Target, a transcriptional regulator from Companilactobacillus (possibly one domain of it): MFSYGKDTIAVAPGATIYEQIVDRKITISDFSQKIGMNKKDTEQLFTGKIEITPEIANKLTKILGIPTTFWLNMEAQYRDDLKQIKLEQKDSGCNFSKIEN

Starting nanobody, numbered sequentially along the chain: QVQLQESGGGLVQAGGSLRLSCAASGNTAYILVTGWYRQAPGKERELVASILVFGSTDYADSVKGRFTISRDNAKNTVYLQMNSLKPEDTAVYYCAAAKGYVYSSSGNGTGRYSYWGQGTQVTVSS

In silico complex, binder last:
Amino acid sequence: MFSYGKDTIAVAPGATIYEQIVDRKITISDFSQKIGMNKKDTEQLFTGKIEITPEIANKLTKILGIPTTFWLNMEAQYRDDLKQIKLEQKDSGCNFSKIEN
Amino acid sequence: QVQLQESGGGLVQAGGSLRLSCAASGNTAYILVTGWYRQAPGKERELVASILVFGSTDYADSVKGRFTISRDNAKNTVYLQMNSLKPEDTAVYYCAAAKGYVYSSSGNGTGRYSYWGQGTQVTVSS
């Protein structure tokens, strides 16, 4: 097994969202209010547990000025990567971490 | 660039307690997740606990109920309170931080670790 040992990684789109709000000096609390999510749902958005739907992507565009297609494409790639990770974890027979979906 | 400095390691008897500290300095604003990892001799580095910028926590099964991760935002410091220590907890403990939440096929799947401390030794004697 390699040190990292991965065949596929999936980076939650929330990394890009968080970077953008930090750059714009938008607090997490203010972002939660603007996106219409409570604290728990905002955390789940950042960790990729909540899907970026067209509705959420539109709100991200209004808050951050980045087109909805960018967010939707990022989300689609993320979900595809998660699906591939689940297949690789089952095939390996040795799973050190698991995705609940 | 972010610098992480661990402290609080040492020698302790089984059943004892230690509190590790991870002080972060530099451009820390983008850190989404901070975690504690440990590596025992001859073993792979493993996740012990992690904490998100909002305060949500996650723990390895082997330490649940015994270890507590917490953050002091004013001090830019993350703590690992380790209680009911066992000889198998002996390891070098590393603080790590990342700006993104990452899953992988073969890793522990929390955070993509951009920054690492140099480690602090914890030795639990029987």
């Amino acid at each position: 097994m390699f040190s990292y040992g991965k065949d596929t990684i999936a980076v939650a789109p929330g990394a890009t969202i968080y970077e953008q709000i930090v750059d714009r000096k938008i607090t997490i609390s203010d972002f939660s209010q603007k996106i219409g999510m409570n604290k728990k749902d905002t955390e789940q958005l950042f960790t990729g547990k909540i899907e970026i739907t067209p509705e959420i992507a539109n709100k991200l565009t209004k808050i951050l000025g980045i087109p909805t297609t960018f967010w939707l494409n990022m989300e689609a790639q993320y979900r595809d990567d998660l699906k591939q990770i689940k297949l690789e974890q089952k095939d390996s027979g040795c799973n050190f971490s698991k995705i609940e979906n | 660039q972010v610098q992480l400095q661990e402290s609080g390691g040492g020698l302790v008897q089984a059943g004892g307690s230690l509190r590790l500290s991870c002080a972060a300095s530099g451009n820390t604003a983008y850190i989404l997740v901070t975690g504690w990892y440990r590596q025992a001799p001859g073993k792979e580095r493993e996740l012990v606990a992690s904490i998100l910028v909002f305060g949500s926590t996650d723990y390895a099964d082997s330490v649940k109920g015994r270890f507590t991760i917490s953050r002091d935002n004013a001090k830019n410091t993350v703590y690992l309170q380790m209680n009911s220590l066992k000889p198998e907890d002996t390891a070098v403990y590393y603080c790590a931080a990342a700006k993104g939440y990452v899953y992988s096929s073969s890793g522990n799947g929390t955070g993509r670790y951009s920054y690492w401390g140099q480690g602090t030794q914890v030795t639990v004697s029987s």

Nothing here is measured in a lab: all structures and outcomes are computed predictions.

## Design 1: S56T

S56T vs. the starting nanobody, which is the current lead: predicted binding advantage to the lead. Binder S56 in CDR2 hydrogen-bonds to target E43. Threonine keeps the hydroxyl and adds a methyl, but the variant has no reliable pose to show why it fares worse.

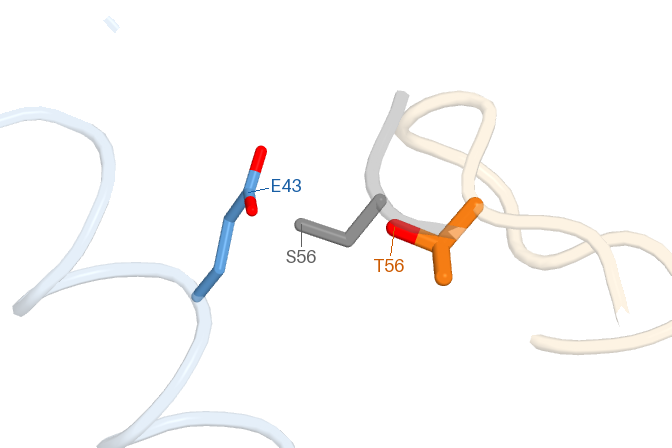
S56T beside target E43, with the old side chain in gray, the new one in orange and the target in blue. Each close-up shows one of several predicted models, with close polar atoms joined by dashes; the text counts only contacts that most of the models share.

## Design 2: Y30R

The predicted affinity conferred by Y30R trails far behind that of the current lead. Binder Y30 in CDR1 lies against target E19, V22 and D23 and hydrogen-bonds to D23. Arginine would match this helix's negative charge, yet the variant cannot be placed with confidence, suggesting that the ring matters more.

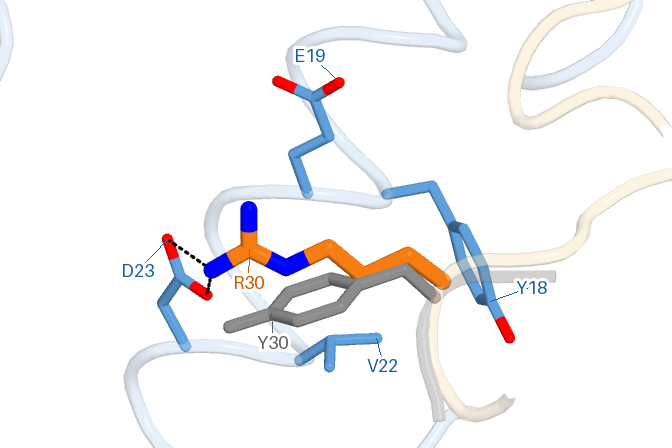
Y30R with target Y18, E19, V22 and D23.

## Design 3: L32F

Predicted binding change for L32F: a decrease. Binder L32 in CDR1 rests against the aromatic target residues Y18 and F46. Phenylalanine is also hydrophobic but bulkier, and its fit here cannot be judged because the modelled complex is uncertain.

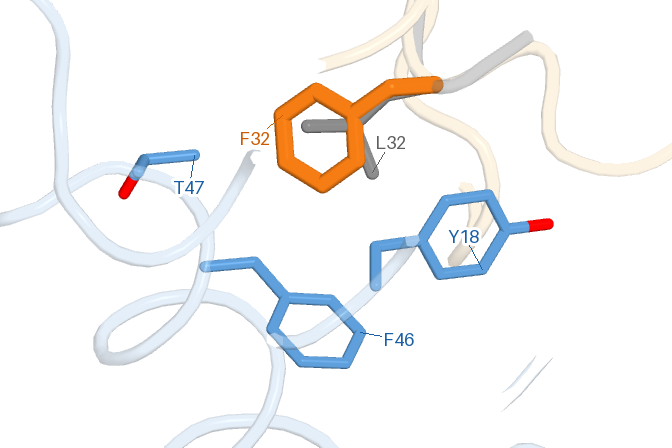
L32F overlaid on the earlier pose, with target Y18, F46 and T47.

## Design 4: V102Y

V102Y vs. the current lead: a tie in predicted binding. Binder V102 in CDR3 touches V11 on a target strand, and tyrosine reaches target I9 as well. There appears to be room for a ring but little to gain from it, and valine stays.

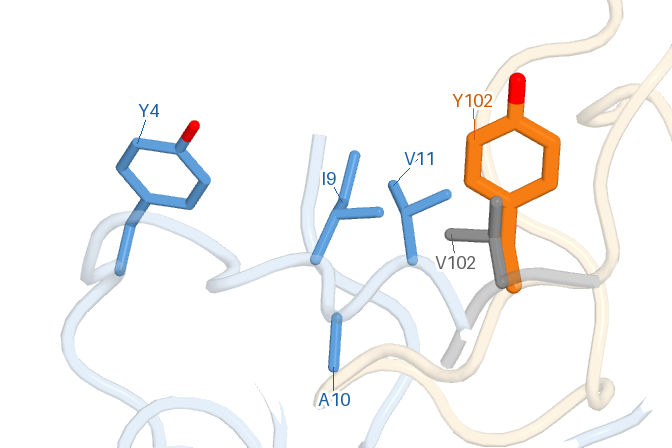
V102Y with target Y4, I9, A10 and V11.

## Design 5: G55L

With G55L, predicted affinity falls far short of the current lead's. Binder G55 in CDR2 only grazes target E43, but it adjoins binder F54, which nestles among target I28, K39, T42, E43 and F46. The variant finds no dependable pose, perhaps because leucine disturbs the loop that presents F54.

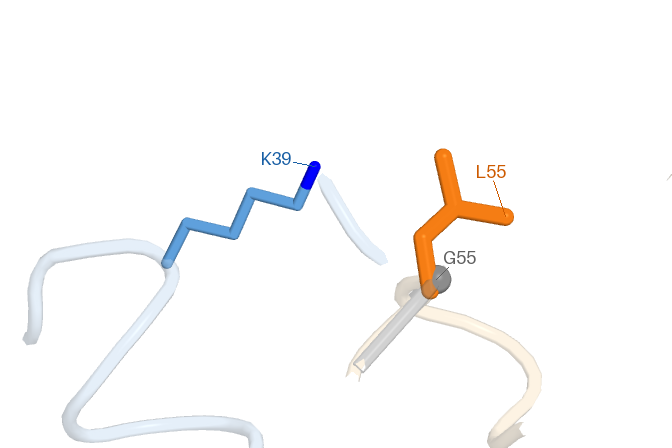
G55L overlaid on the earlier pose, with target K39.

## Design 6: G107P

Predicted binding change for G107P: an increase, making this the current lead. Binder G107 in CDR3 brushes target F96, while proline makes no lasting target contact, so contacts do not explain the gain. Proline restricts the backbone and may hold the loop in a shape suited to binding.

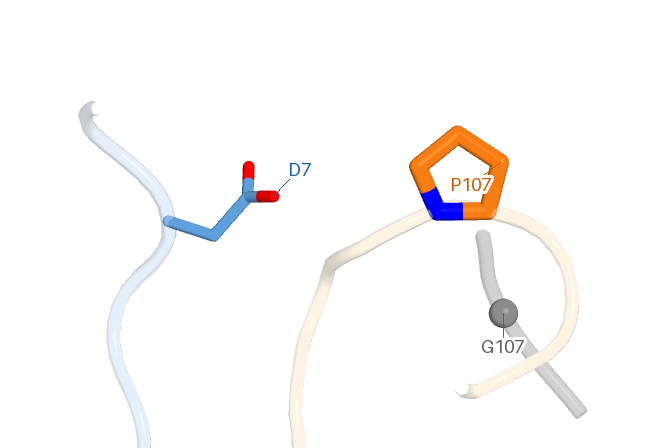
G107P near target D7, with the old binder overlaid on the new pose.

## Design 7: L32F

L32F vs. the current lead, which now carries P107: a large predicted advantage to the variant. In this lead, binder L32 touches only target Y18, whereas phenylalanine spans target Y18, F46 and T47. The backbone of binder A29 also gains a hydrogen bond to target Y18, and binder F54 gains contact with target T42.

The larger ring seems to fill the hydrophobic patch and help seat its neighbours. The same mutation loses in design 3, where the only difference is glycine at 107, so its value depends on a residue in another loop. The lead now carries L32F+G107P.

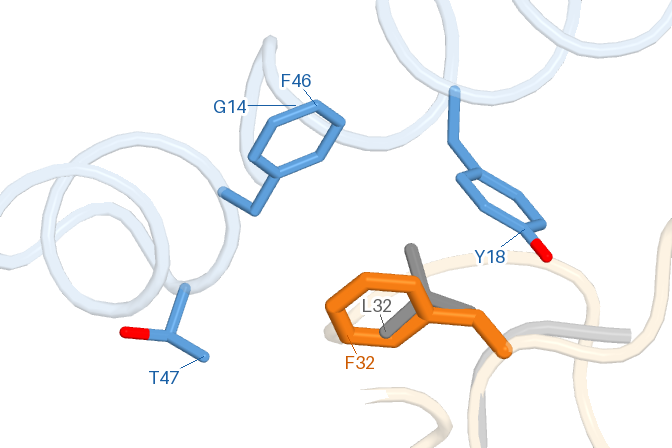
L32F with target G14, Y18, F46 and T47.

## Design 8: A29D

The predicted affinity conferred by A29D about equals that of the current lead. Binder position 29 in CDR1 hydrogen-bonds to target Y18 through its backbone both before and after, which probably explains why the side chain matters little. The lead is unchanged.

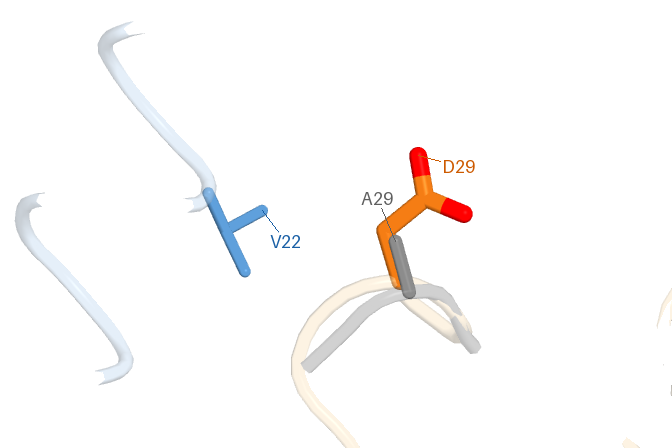
A29D near target V22.

## Design 9: Y30R

Predicted binding change for Y30R, this time on the L32F+G107P lead: a large decrease. Binder R30 still touches target E19 and V22 and forms salt bridges with E19 and D23, but the bond from binder A29 to target Y18 disappears. Surface salt bridges compete with water, and these apparently cannot repay the loss of the ring and the neighbouring backbone bond.

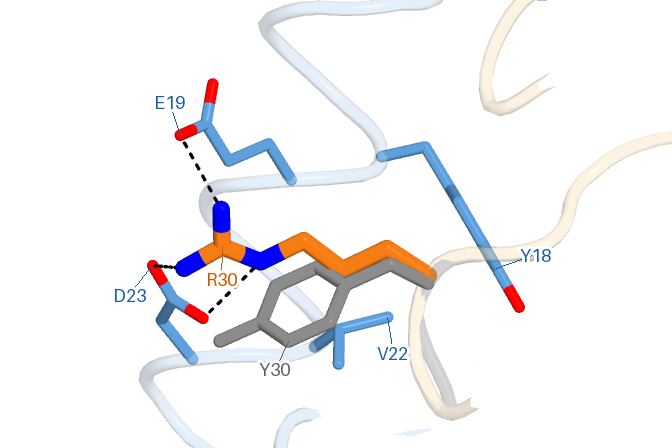
Y30R with target Y18, E19, V22 and D23.

## Design 10: Y30F+F32I+S56L+G109A

Y30F+F32I+S56L+G109A vs. the current lead: a large predicted advantage to the lead. The binder gives up the Y30 hydroxyl near target D23, the F32 ring against target Y18, F46 and T47, and the S56 hydroxyl that bonds to target E43. Binder G109 in CDR3 only skims target S97. No trustworthy pose emerges, and the loss cannot be assigned to any one mutation.

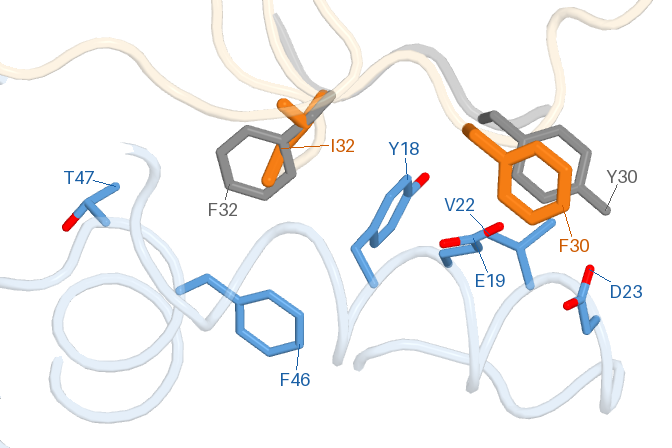
Y30F+F32I overlaid on the earlier pose, with target Y18, E19, V22, D23, F46 and T47.

## Design 11: Y30K

The affinity expected from Y30K is far below that of the current lead. Like arginine, lysine keeps contact with target E19 and V22 and pairs with the charges of E19 and D23, while binder A29 loses its bond to target Y18. A flexible cation again seems a poor substitute for a flat ring on this helix.

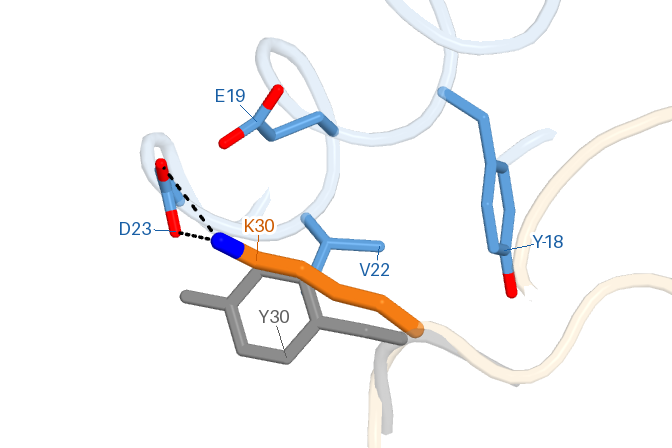
Y30K with target Y18, E19, V22 and D23.

## Design 12: F54N

Predicted binding change for F54N: a large decrease. Binder F54 fills the site formed by target I28, K39, T42, E43 and F46, and its backbone bonds to K39. With the small, polar asparagine, the nanobody docks differently, and N54 meets target Y4, I9 and the backbone of K6. This suggests that the phenyl ring anchors the original pose.

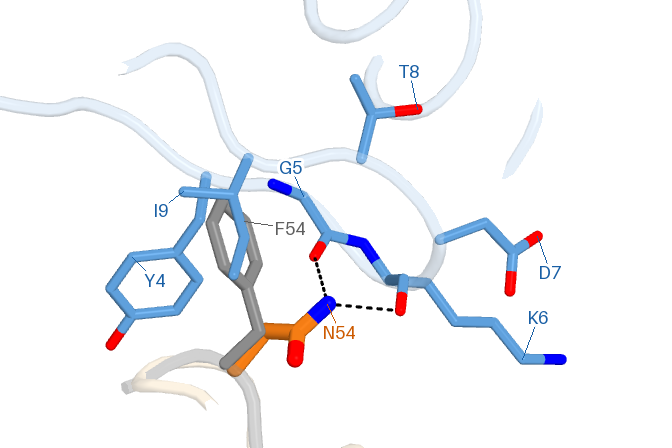
F54N with target Y4, K6 and I9, the old binder overlaid on the new pose.

## Design 13: F54W

F54W vs. the current lead: predicted advantage to the lead. Tryptophan keeps target I28, E43 and F46, adds T47 and hydrogen-bonds to E43, but lets go of K39 and T42. Although binder P107 now touches target Y4, binder A29, F32 and L52 lose their contacts with target Y18, T47 and E43, respectively. The bigger ring probably fits only by displacing its neighbours.

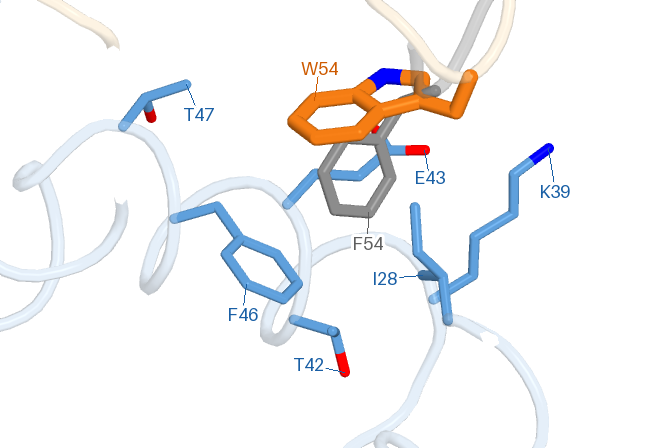
F54W with target I28, K39, T42, E43, F46 and T47.

## Design 14: R112L

The predicted affinity conferred by R112L trails the current lead's by a wide margin. Binder R112 in CDR3 makes only glancing contact with target S97, and leucine makes none that persists, so direct contacts do not account for the loss. Arginine may support the loop's shape or supply useful charge.

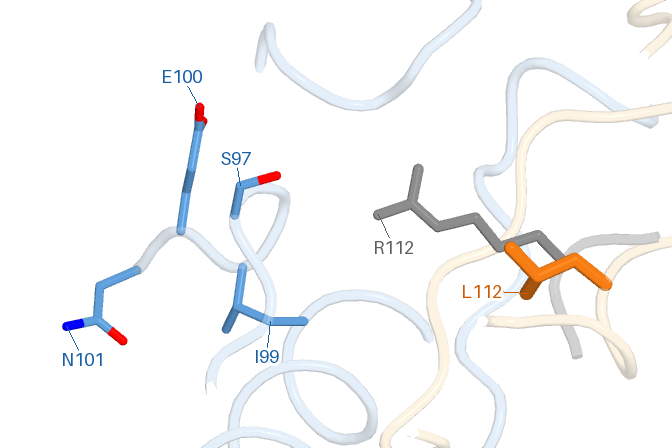
R112L with target S97, I99, E100 and N101.

## Design 15: F54S+G100S+V102P+P107L

Predicted binding change for F54S+G100S+V102P+P107L: a large decrease, with no reliable pose. The binder loses the F54 ring and the P107 adopted earlier, and gains a side chain at 100 beside target A15. Proline also replaces binder V102, which lies on target I9 and V11, and could distort the backbone pairing on either side. Any of these might be responsible.

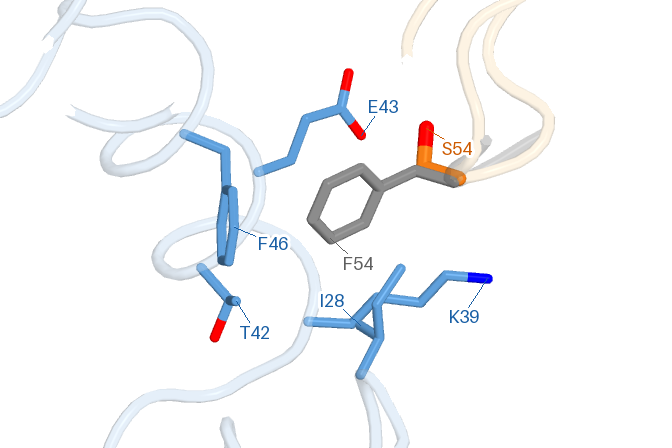
F54S overlaid on the earlier pose, with target I28, K39, T42, E43 and F46.

## Design 16: Y30H

Y30H vs. the current lead: predicted advantage to the lead. Histidine retains contact with target E19 and V22 and a hydrogen bond to D23, but no longer packs against D23, and binder A29 loses its bond to target Y18. The penalty is milder than with arginine or lysine, consistent with a smaller ring doing part of tyrosine's job.

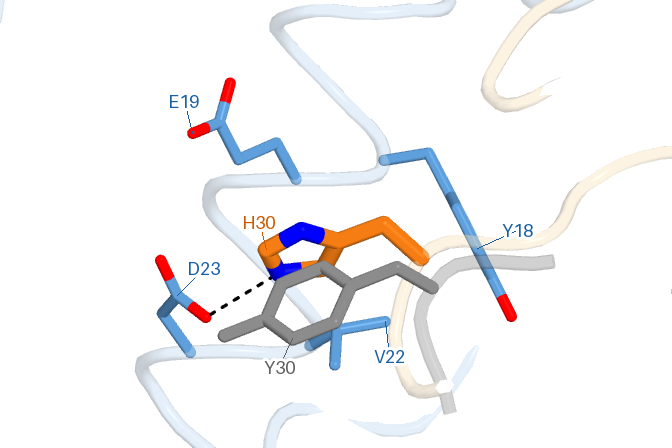
Y30H with target Y18, E19, V22 and D23.

## Design 17: S105Y

With S105Y, modelled affinity drops far below that of the current lead. Binder S105 in CDR3 hydrogen-bonds to the backbone of target T8 and to target E88. Tyrosine instead lies against target Q89, S92 and F96 and bonds to S92, while the link from binder A29 to target Y18 is lost. It is probably too large for the place serine occupies between strand and helix.

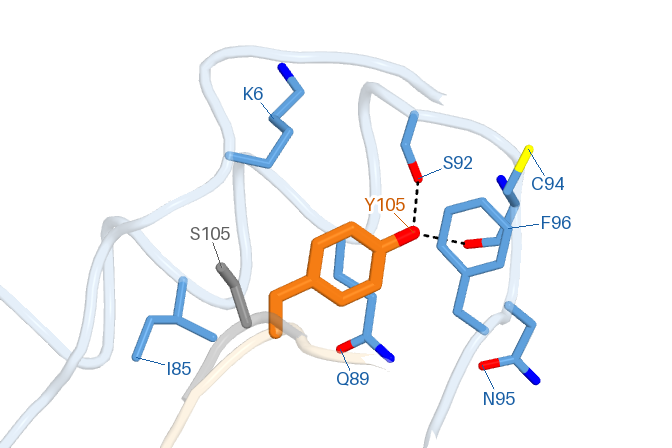
S105Y with target residues including Q89, S92 and F96.

## Design 18: G100D

Predicted binding change for G100D: a large decrease. Binder G100 in CDR3 scarcely reaches target A15, whereas aspartate presses against target V11 and A15. Binder Y101 gains a hydrogen bond to target N101, and binder F54 loses target T42. The cost of placing a charge against nonpolar residues may outweigh the added contact.

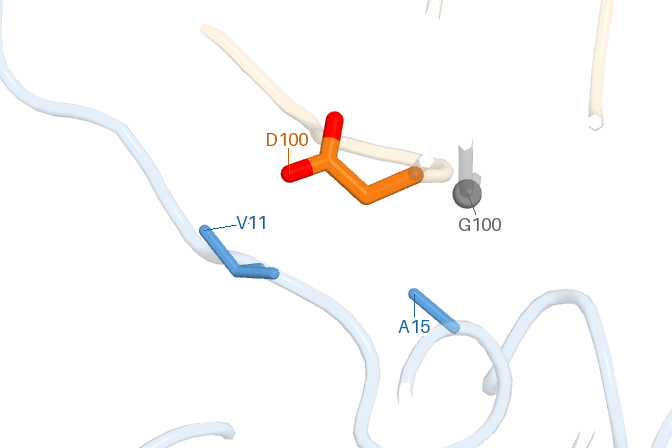
G100D with target V11 and A15.

## Design 19: A29D+G55D+S56T+G111N

A29D+G55D+S56T+G111N vs. the current lead: predicted advantage to the variant, which becomes the lead. Binder D29 keeps the backbone bond to target Y18, and D55, like the glycine it replaces, has no stable target contact. Binder T56 retains the hydrogen bond to target E43 and adds packing against it. In CDR3, G111 only brushes target I9, while N111 rests on it and bonds to the backbone of target D7.

The new contacts at 56 and 111 are plausible contributors, but no variant isolates the source of the gain. Alone, A29D ties in design 8, and S56T loses on the starting nanobody.

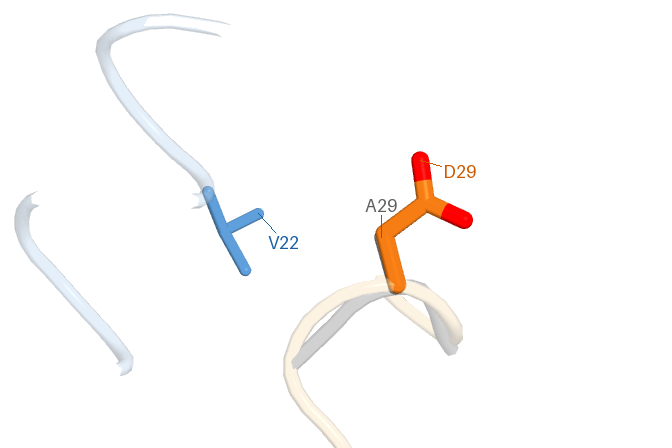
A29D near target V22.

## Overall best design

Design 19 carries A29D+L32F+G55D+S56T+G107P+G111N. It is predicted to bind far better than the starting nanobody, with a confidently modelled interface.

Sequence: QVQLQESGGGLVQAGGSLRLSCAASGNTDYIFVTGWYRQAPGKERELVASILVFDTTDYADSVKGRFTISRDNAKNTVYLQMNSLKPEDTAVYYCAAAKGYVYSSSPNGTNRYSYWGQGTQVTVSS

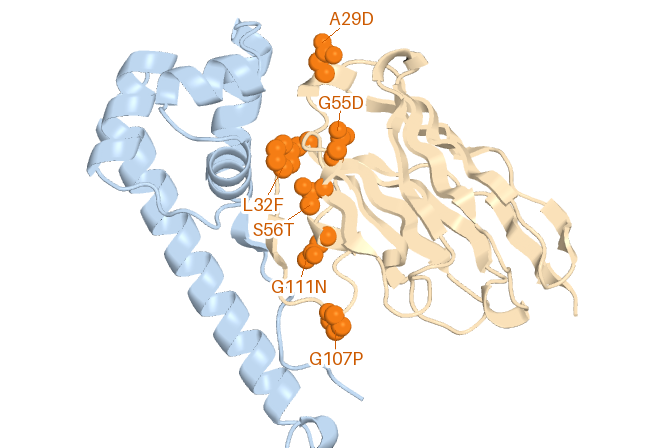
The final complex, with the target in pale blue, the binder in pale orange and side chains that differ from the start as orange spheres.

## What this target wants from a binder

Against the target's helices, the predictions favor aromatic rings of the right size. Binder Y30 lies along target E19, V22 and D23, and binder F54 fills the site around target I28 and F46. Binder F32 covers target Y18, F46 and T47, though its benefit appears only once P107 is present. A hydroxyl side chain at binder 56 bonds to target E43.

Along the target's strand, they favor a CDR3 that pairs backbone to backbone: binder Y101, Y103 and S105 with target A12, A10 and T8, respectively. In the binder, that goes with glycine at 100, valine or tyrosine at 102 and a small hydrogen-bonding residue at 105. Binder P107 and R112 are favored despite little direct contact, and N111 may help by reaching target D7.

The predictions argue against arginine, lysine or histidine at binder 30, even though the facing helix is acidic. They also disfavor a small polar residue or an oversized ring at binder 54, leucine at 55 or 112, aspartate at 100 and a bulky ring at 105.